Q: A phenylalanine in a loop, with a leucine beside it, marks the site on this target, a SnoaL-like protein from Geodermatophilus tzadiensis.

The target's sequence is: MVDAFNDGRVDELVADTTADYRYSDPFLGAVDGAAAHEALMRQVLERFPDRRMELLECWVAEGVEVARYRWTGTPADGGAPVEVLFVAVLEFEDGHLRRWANHRS

The starting minibinder, of 82 residues, is: GMVLPAAEMARTKARLVELLDDPDKEGDAADVVLSLLDSGYSGDYLLEMLEEVEIGVQMLKGPAAARRARRVRRRVRRRVRQ

How do they meet?

A: Mostly through the binder's third helix, which lies against target F27 and L28 and reaches R47 and R104. Every structure and binding effect here is computed rather than measured. Each round makes substitutions in the best binder so far, the template.

Q: Binder Q58 rests on target P75 and hydrogen-bonds to the backbone of target G78. Does Q58→Y leave predicted affinity intact?

A: Yes, it is about the same, so the template stays. The tyrosine meets target A80 and V82 and makes backbone hydrogen bonds with R47 and A80, while binder K61 loses its bond to R47. The gains and losses may cancel.

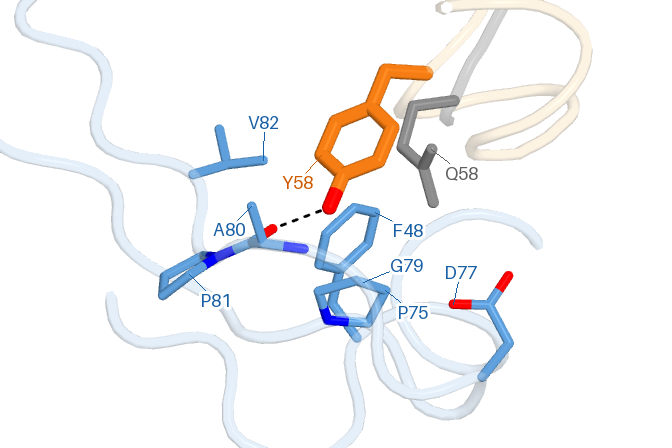
Q58→Y near target P75, A80 and V82, with the old side chain gray, the new one orange and target residues blue. Dashes in these pictures mark polar contacts in a single prediction; the text counts only contacts that most of the models share.

Q: Assess whether Q58→Y damages binding when paired with E48→M. Binder E48 only grazes target R104.

A: It doesn't; predicted binding improves, and both enter the template. Y58 sits much as before, now also against target P75, and M48 still only grazes R104. Since tyrosine alone is neutral, M48 seems to help, by itself or with Y58, though its contacts don't show how.

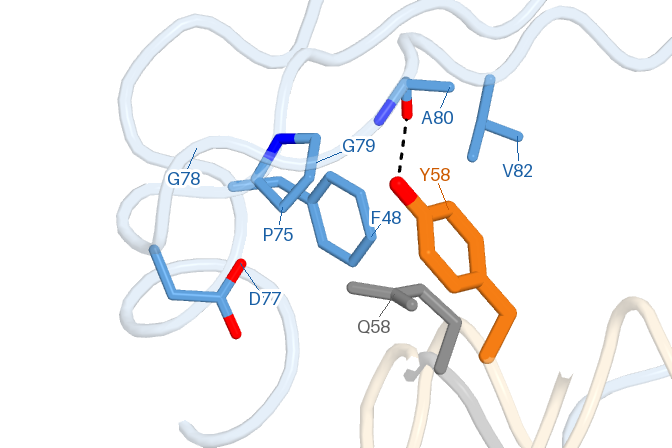
Q58→Y beside target F48, P75, A80 and V82.

Q: Give a verdict on M48→E, Y58→N, M59→Q and K61→L: tighter, looser or the same? Binder M59 nestles among target L28, F48 and W71, Y58 covers P75, A80 and V82, and the other two hardly reach the target.

A: Far looser, by prediction, and the binder cannot be placed reliably. Putting polar amides on two hydrophobic patches is a plausible cause, but no single substitution can be blamed.

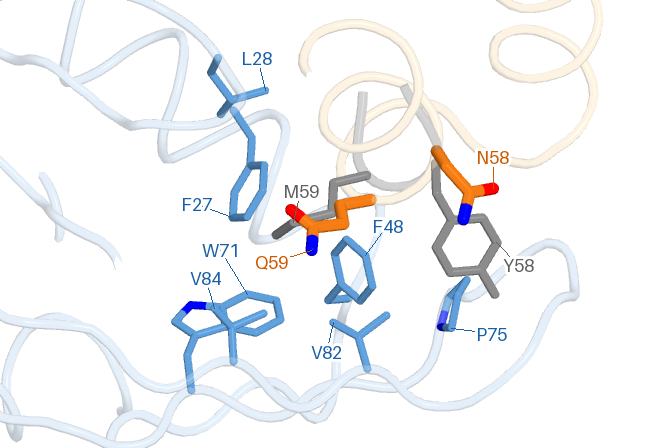
M59→Q and Y58→N with target L28, F48, W71 and P75.

Q: Would I regret ordering M59→F, in that pocket of target L28, F48 and W71?

A: Probably; predicted binding gets worse. The ring keeps those contacts and adds target V82 and V84, but binder Y58 loses its backbone bond to R47 and its packing against A80. The rigid bulk may be accommodated at its neighbor's expense.

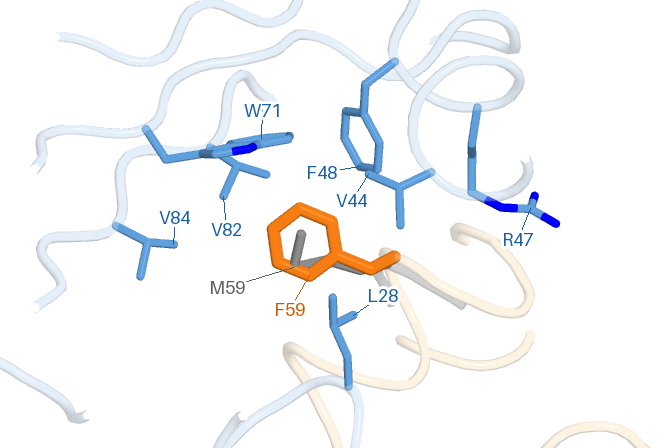
M59→F among target L28, F48, W71, V82 and V84.

Q: Does M59→E, in the same pocket, preserve affinity?

A: No, predicted affinity drops sharply, and no trustworthy complex emerges. Burying a carboxylate among nonpolar side chains probably costs too much lost hydration.

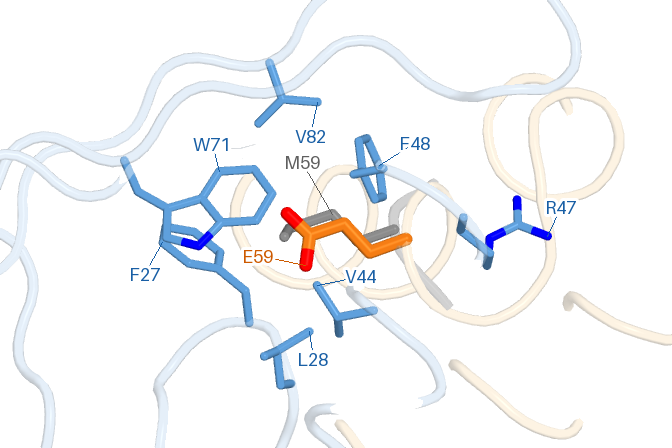
M59→E, laid onto the template's pose, near target L28, F48 and W71.

Q: Assess whether E51→D, E52→N, Y58→F and M59→Q damage binding. Both binder glutamates form salt bridges with target R104, and E52 also leans on F27. Binder Y58 bonds to the backbone of target A80, and M59 fills the pocket.

A: They do; modelled binding suffers badly, leaving the placement uncertain. Weakened salt bridges, a missing hydroxyl and a polar group in the pocket could each contribute.

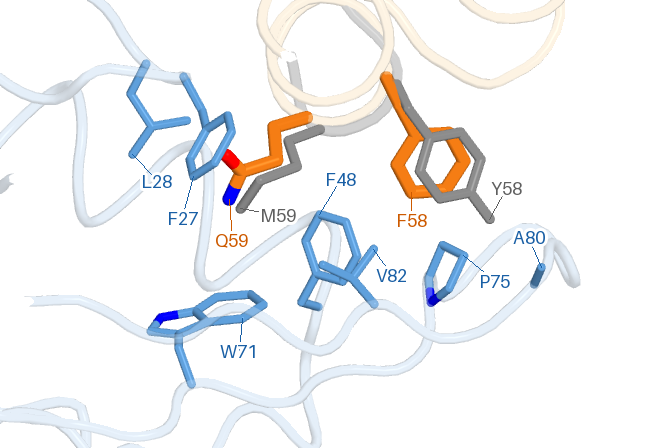
M59→Q and Y58→F, laid onto the template's pose, near target F48, W71 and A80.

Q: What is the verdict on M59→L with L60→A? Next to the pocket methionine, binder L60 touches target L28 and makes a backbone hydrogen bond to Q43.

A: Much looser in the prediction. L59 contacts target L28, V44 and F48 but not W71, A60 gives up L28, and binder Y58 lets go of A80. Alanine may be too small to cover this surface, though the two effects aren't separated.

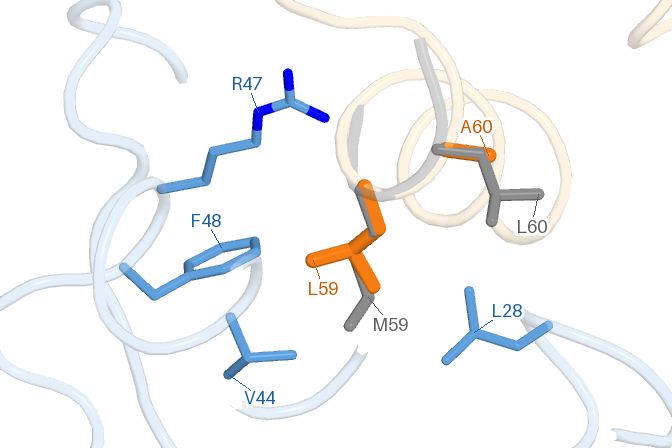
M59→L and L60→A near target L28, V44 and F48, with the old binder laid onto the new pose.

Q: Is Y58→D an order I'd regret? The binder's tyrosine lies across target P75, A80 and V82.

A: Probably; computed binding is far worse, with no dependable arrangement of the pair. A short, charged side chain likely suits this nonpolar patch much less than tyrosine or the original neutral glutamine.

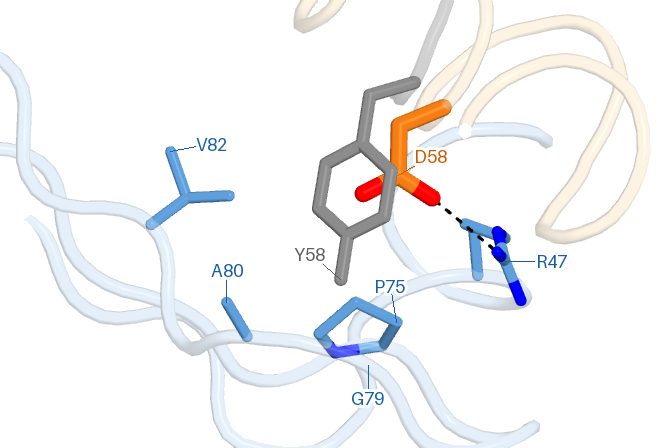
Y58→D beside target P75, A80 and V82.

Q: Does affinity survive E52→N alone? Binder E52 lies against target F27 and pairs with R104.

A: No, predicted affinity falls steeply, and the binder has no convincing position. Asparagine is shorter and uncharged, so loss of the salt bridge is the likely reason.

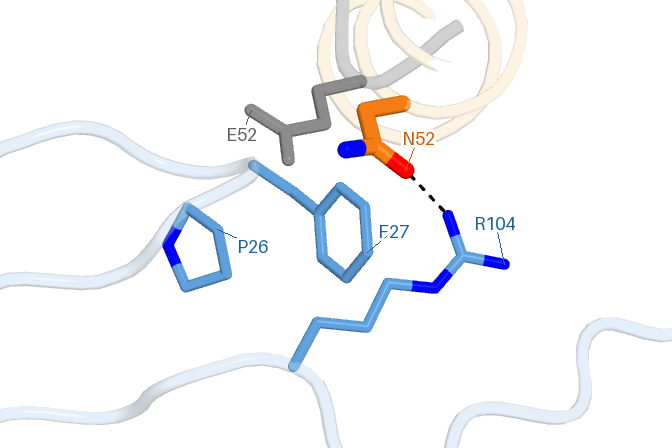
E52→N near target P26, F27 and R104.

Q: Binder I55 touches target F27. Assess whether I55→M harms binding.

A: It doesn't; predicted binding improves, and M55 joins the template. It keeps target F27 and also reaches V82, although binder E51 loses its salt bridge to R104 and Y58 its packing against A80. The longer, flexible chain apparently gains more by spanning two hydrophobic residues.

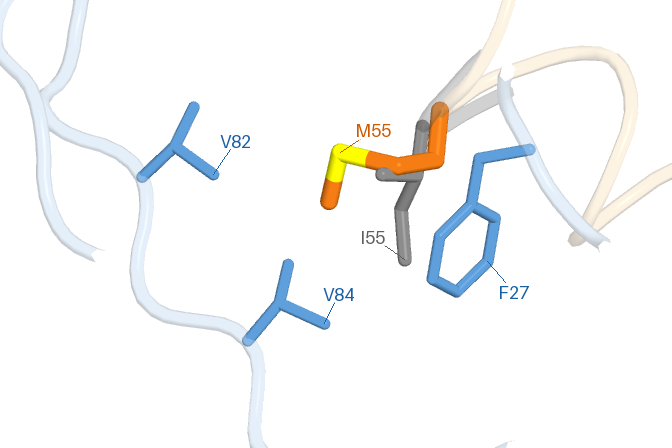
I55→M with target F27, V82 and V84.

Q: Tighter, looser or the same for K61→R? Binder K61 just brushes target R47.

A: About the same, as modelled, so the template keeps lysine. Arginine makes equally little contact, which fits a swap of like charges at the rim.

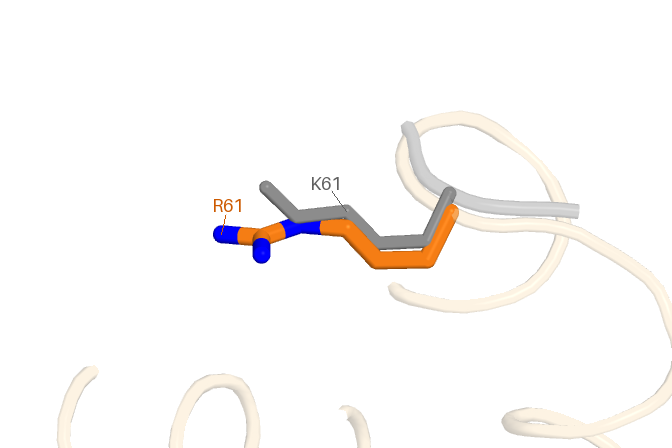
K61→R, with no target residue close enough to be drawn.

Q: Would I regret Y58→K, M59→S, L60→Q and P63→M? The first three binder residues cover target P75, V82, F48, W71 and L28, while the proline skims D77.

A: Probably; predicted binding is much worse. The binder sits differently, and none of the four new residues holds a lasting contact. Turning three neighboring positions polar presumably removes the interface's hydrophobic center.

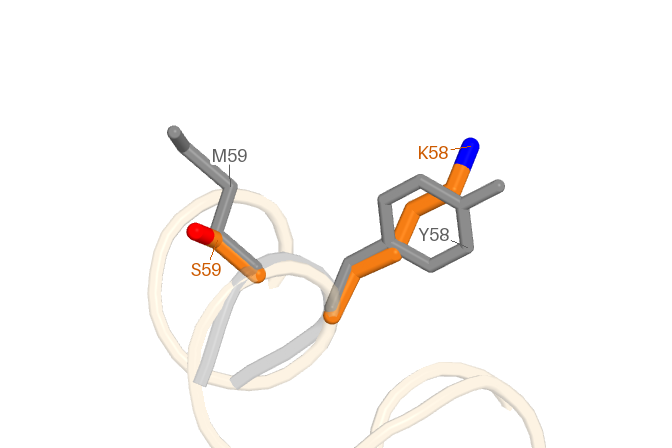
M59→S and Y58→K, with the old binder laid onto the new pose and no target residue near enough to draw.

Q: Do K13→L, E52→Q, L60→I and G62→P leave affinity intact? In that order, the old residues bond to the target's P26 backbone, pair with R104, touch L28 and graze R47.

A: No, expected affinity drops a long way, and the binding geometry is unresolved. Losing the charge at binder position 52 echoes E52→N, but the lost lysine bond, a β-branched residue in the helix or a proline in the following loop could also matter.

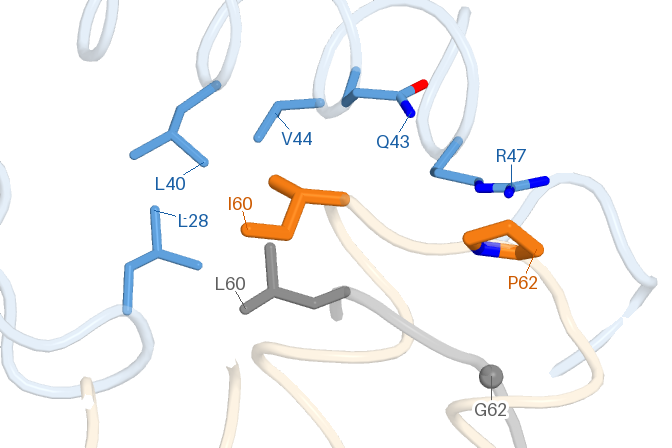
L60→I and G62→P near target L28, L40, Q43 and R47.

Q: Assess whether E52→L hurts, where the binder's glutamate meets target F27 and R104.

A: It does; predicted binding suffers greatly, with no credible placement. Leucine could in principle lie against the phenylalanine but cannot pair with the arginine. Together with E52→N, this suggests that the charge matters.

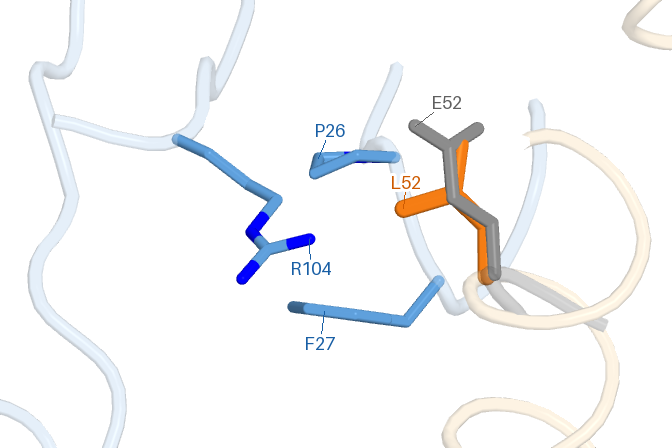
E52→L beside target P26, F27 and R104.

Q: Give a verdict on A7→E, Y45→H, V57→L and M59→L. Only binder M59 is in steady contact, with target L28, F48, W71 and, through its backbone, R47.

A: Tighter, by prediction, and all four pass into the template. L59 trades target W71 for V82 and keeps the rest, while the other three stay off the target. None can be credited alone. Still, leucine is tolerated here, which casts suspicion on L60→A in the earlier pairing.

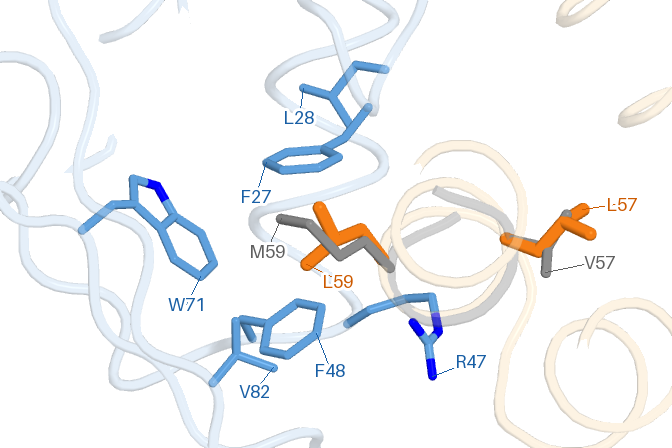
M59→L and V57→L with target L28, F48, W71 and V82.

Q: Would I regret ordering V32→I, G56→S, Y58→M and K61→G? Binder Y58 touches target V82 and bonds with A80 and R47. Binder G56 and K61 only skim target F27 and R47 respectively, and V32 has no lasting contact.

A: Probably; modelled binding gets far worse. M58 keeps only the backbone bond to target R47, and binder L59 loses V82. S56 presses on target F27 and bonds to its backbone, binder E51 regains R104, and M55 reaches V84. Those gains may not repay losing the tyrosine, or the serine may crowd F27.

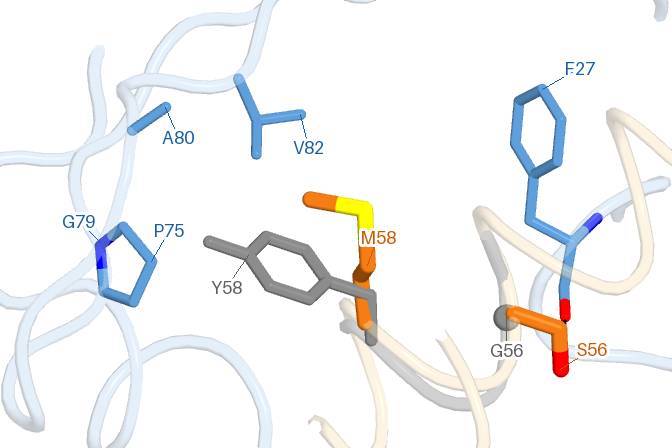
Y58→M and G56→S near target F27, P75, A80 and V82.

Q: Does affinity hold with M48→D, M55→I, G56→S and L59→M? Binder M55 spans target F27 and V82, L59 meets L28, F48 and V82, and the other two make only glancing contact.

A: No, predicted affinity drops heavily. D48 is off the target, I55 keeps both partners, and S56 again bonds to target F27. M59 swaps V82 for W71, while binder Y58 shifts from target A80 and V82 toward R47, F48 and A76. The contacts don't single out a cause. I55 and M59 both served in earlier templates, so the serine or the aspartate may explain the size of the drop.

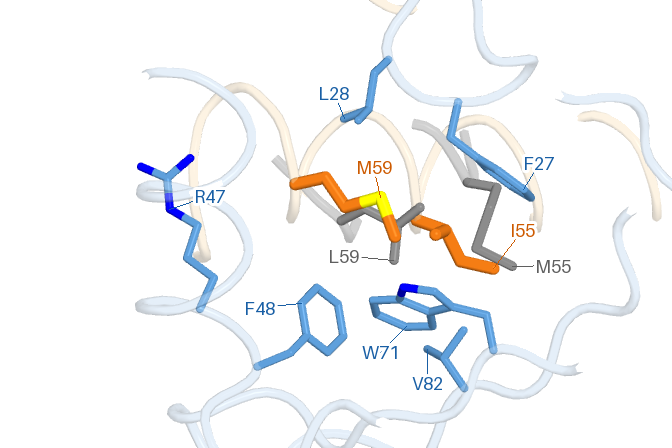
L59→M and M55→I with target F27, L28, F48, W71 and V82.

Q: Which design comes out best overall?

A: The one carrying A7→E, Y45→H, E48→M, I55→M, V57→L, Q58→Y and M59→L. It is predicted to bind far better than the start, with a confidently modelled interface.

Its sequence is: GMVLPAEEMARTKARLVELLDDPDKEGDAADVVLSLLDSGYSGDHLLMMLEEVEMGLYLLKGPAAARRARRVRRRVRRRVRQ

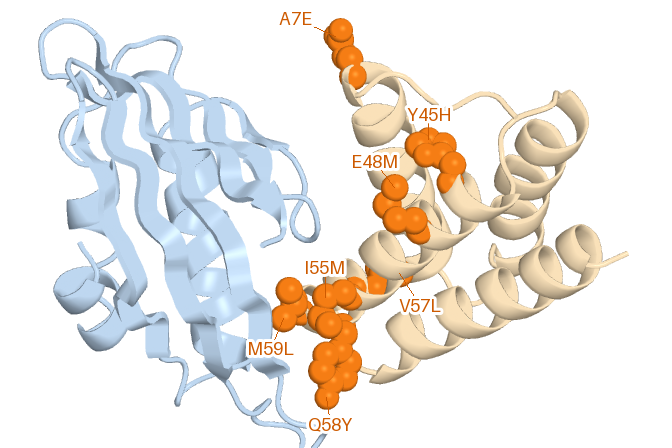
The whole final complex, with the target pale blue, the binder pale orange and side chains that differ from the start as orange spheres.

Q: What does this target want from a binder?

A: The predictions favor a hydrophobic helix face with an acidic residue at one end. On the binder, that means glutamate at 52 for target R104, methionine at 55 across F27 and V82, and tyrosine at 58 against V82 and the A80 backbone. Binder position 59 suits leucine or methionine between target L28 and F48, and 60 suits leucine over L28. The backbone of binder residues 58 to 60 bonds to target R47 and Q43, and binder K13 to the P26 backbone. Methionine at binder 48 also appears helpful, for unclear reasons.

They disfavor removing the binder's charge at 52, putting an acid at 58 or 59, or placing phenylalanine at 59. Serine at 56 and replacements for L60 also look risky, though they appear only alongside other substitutions.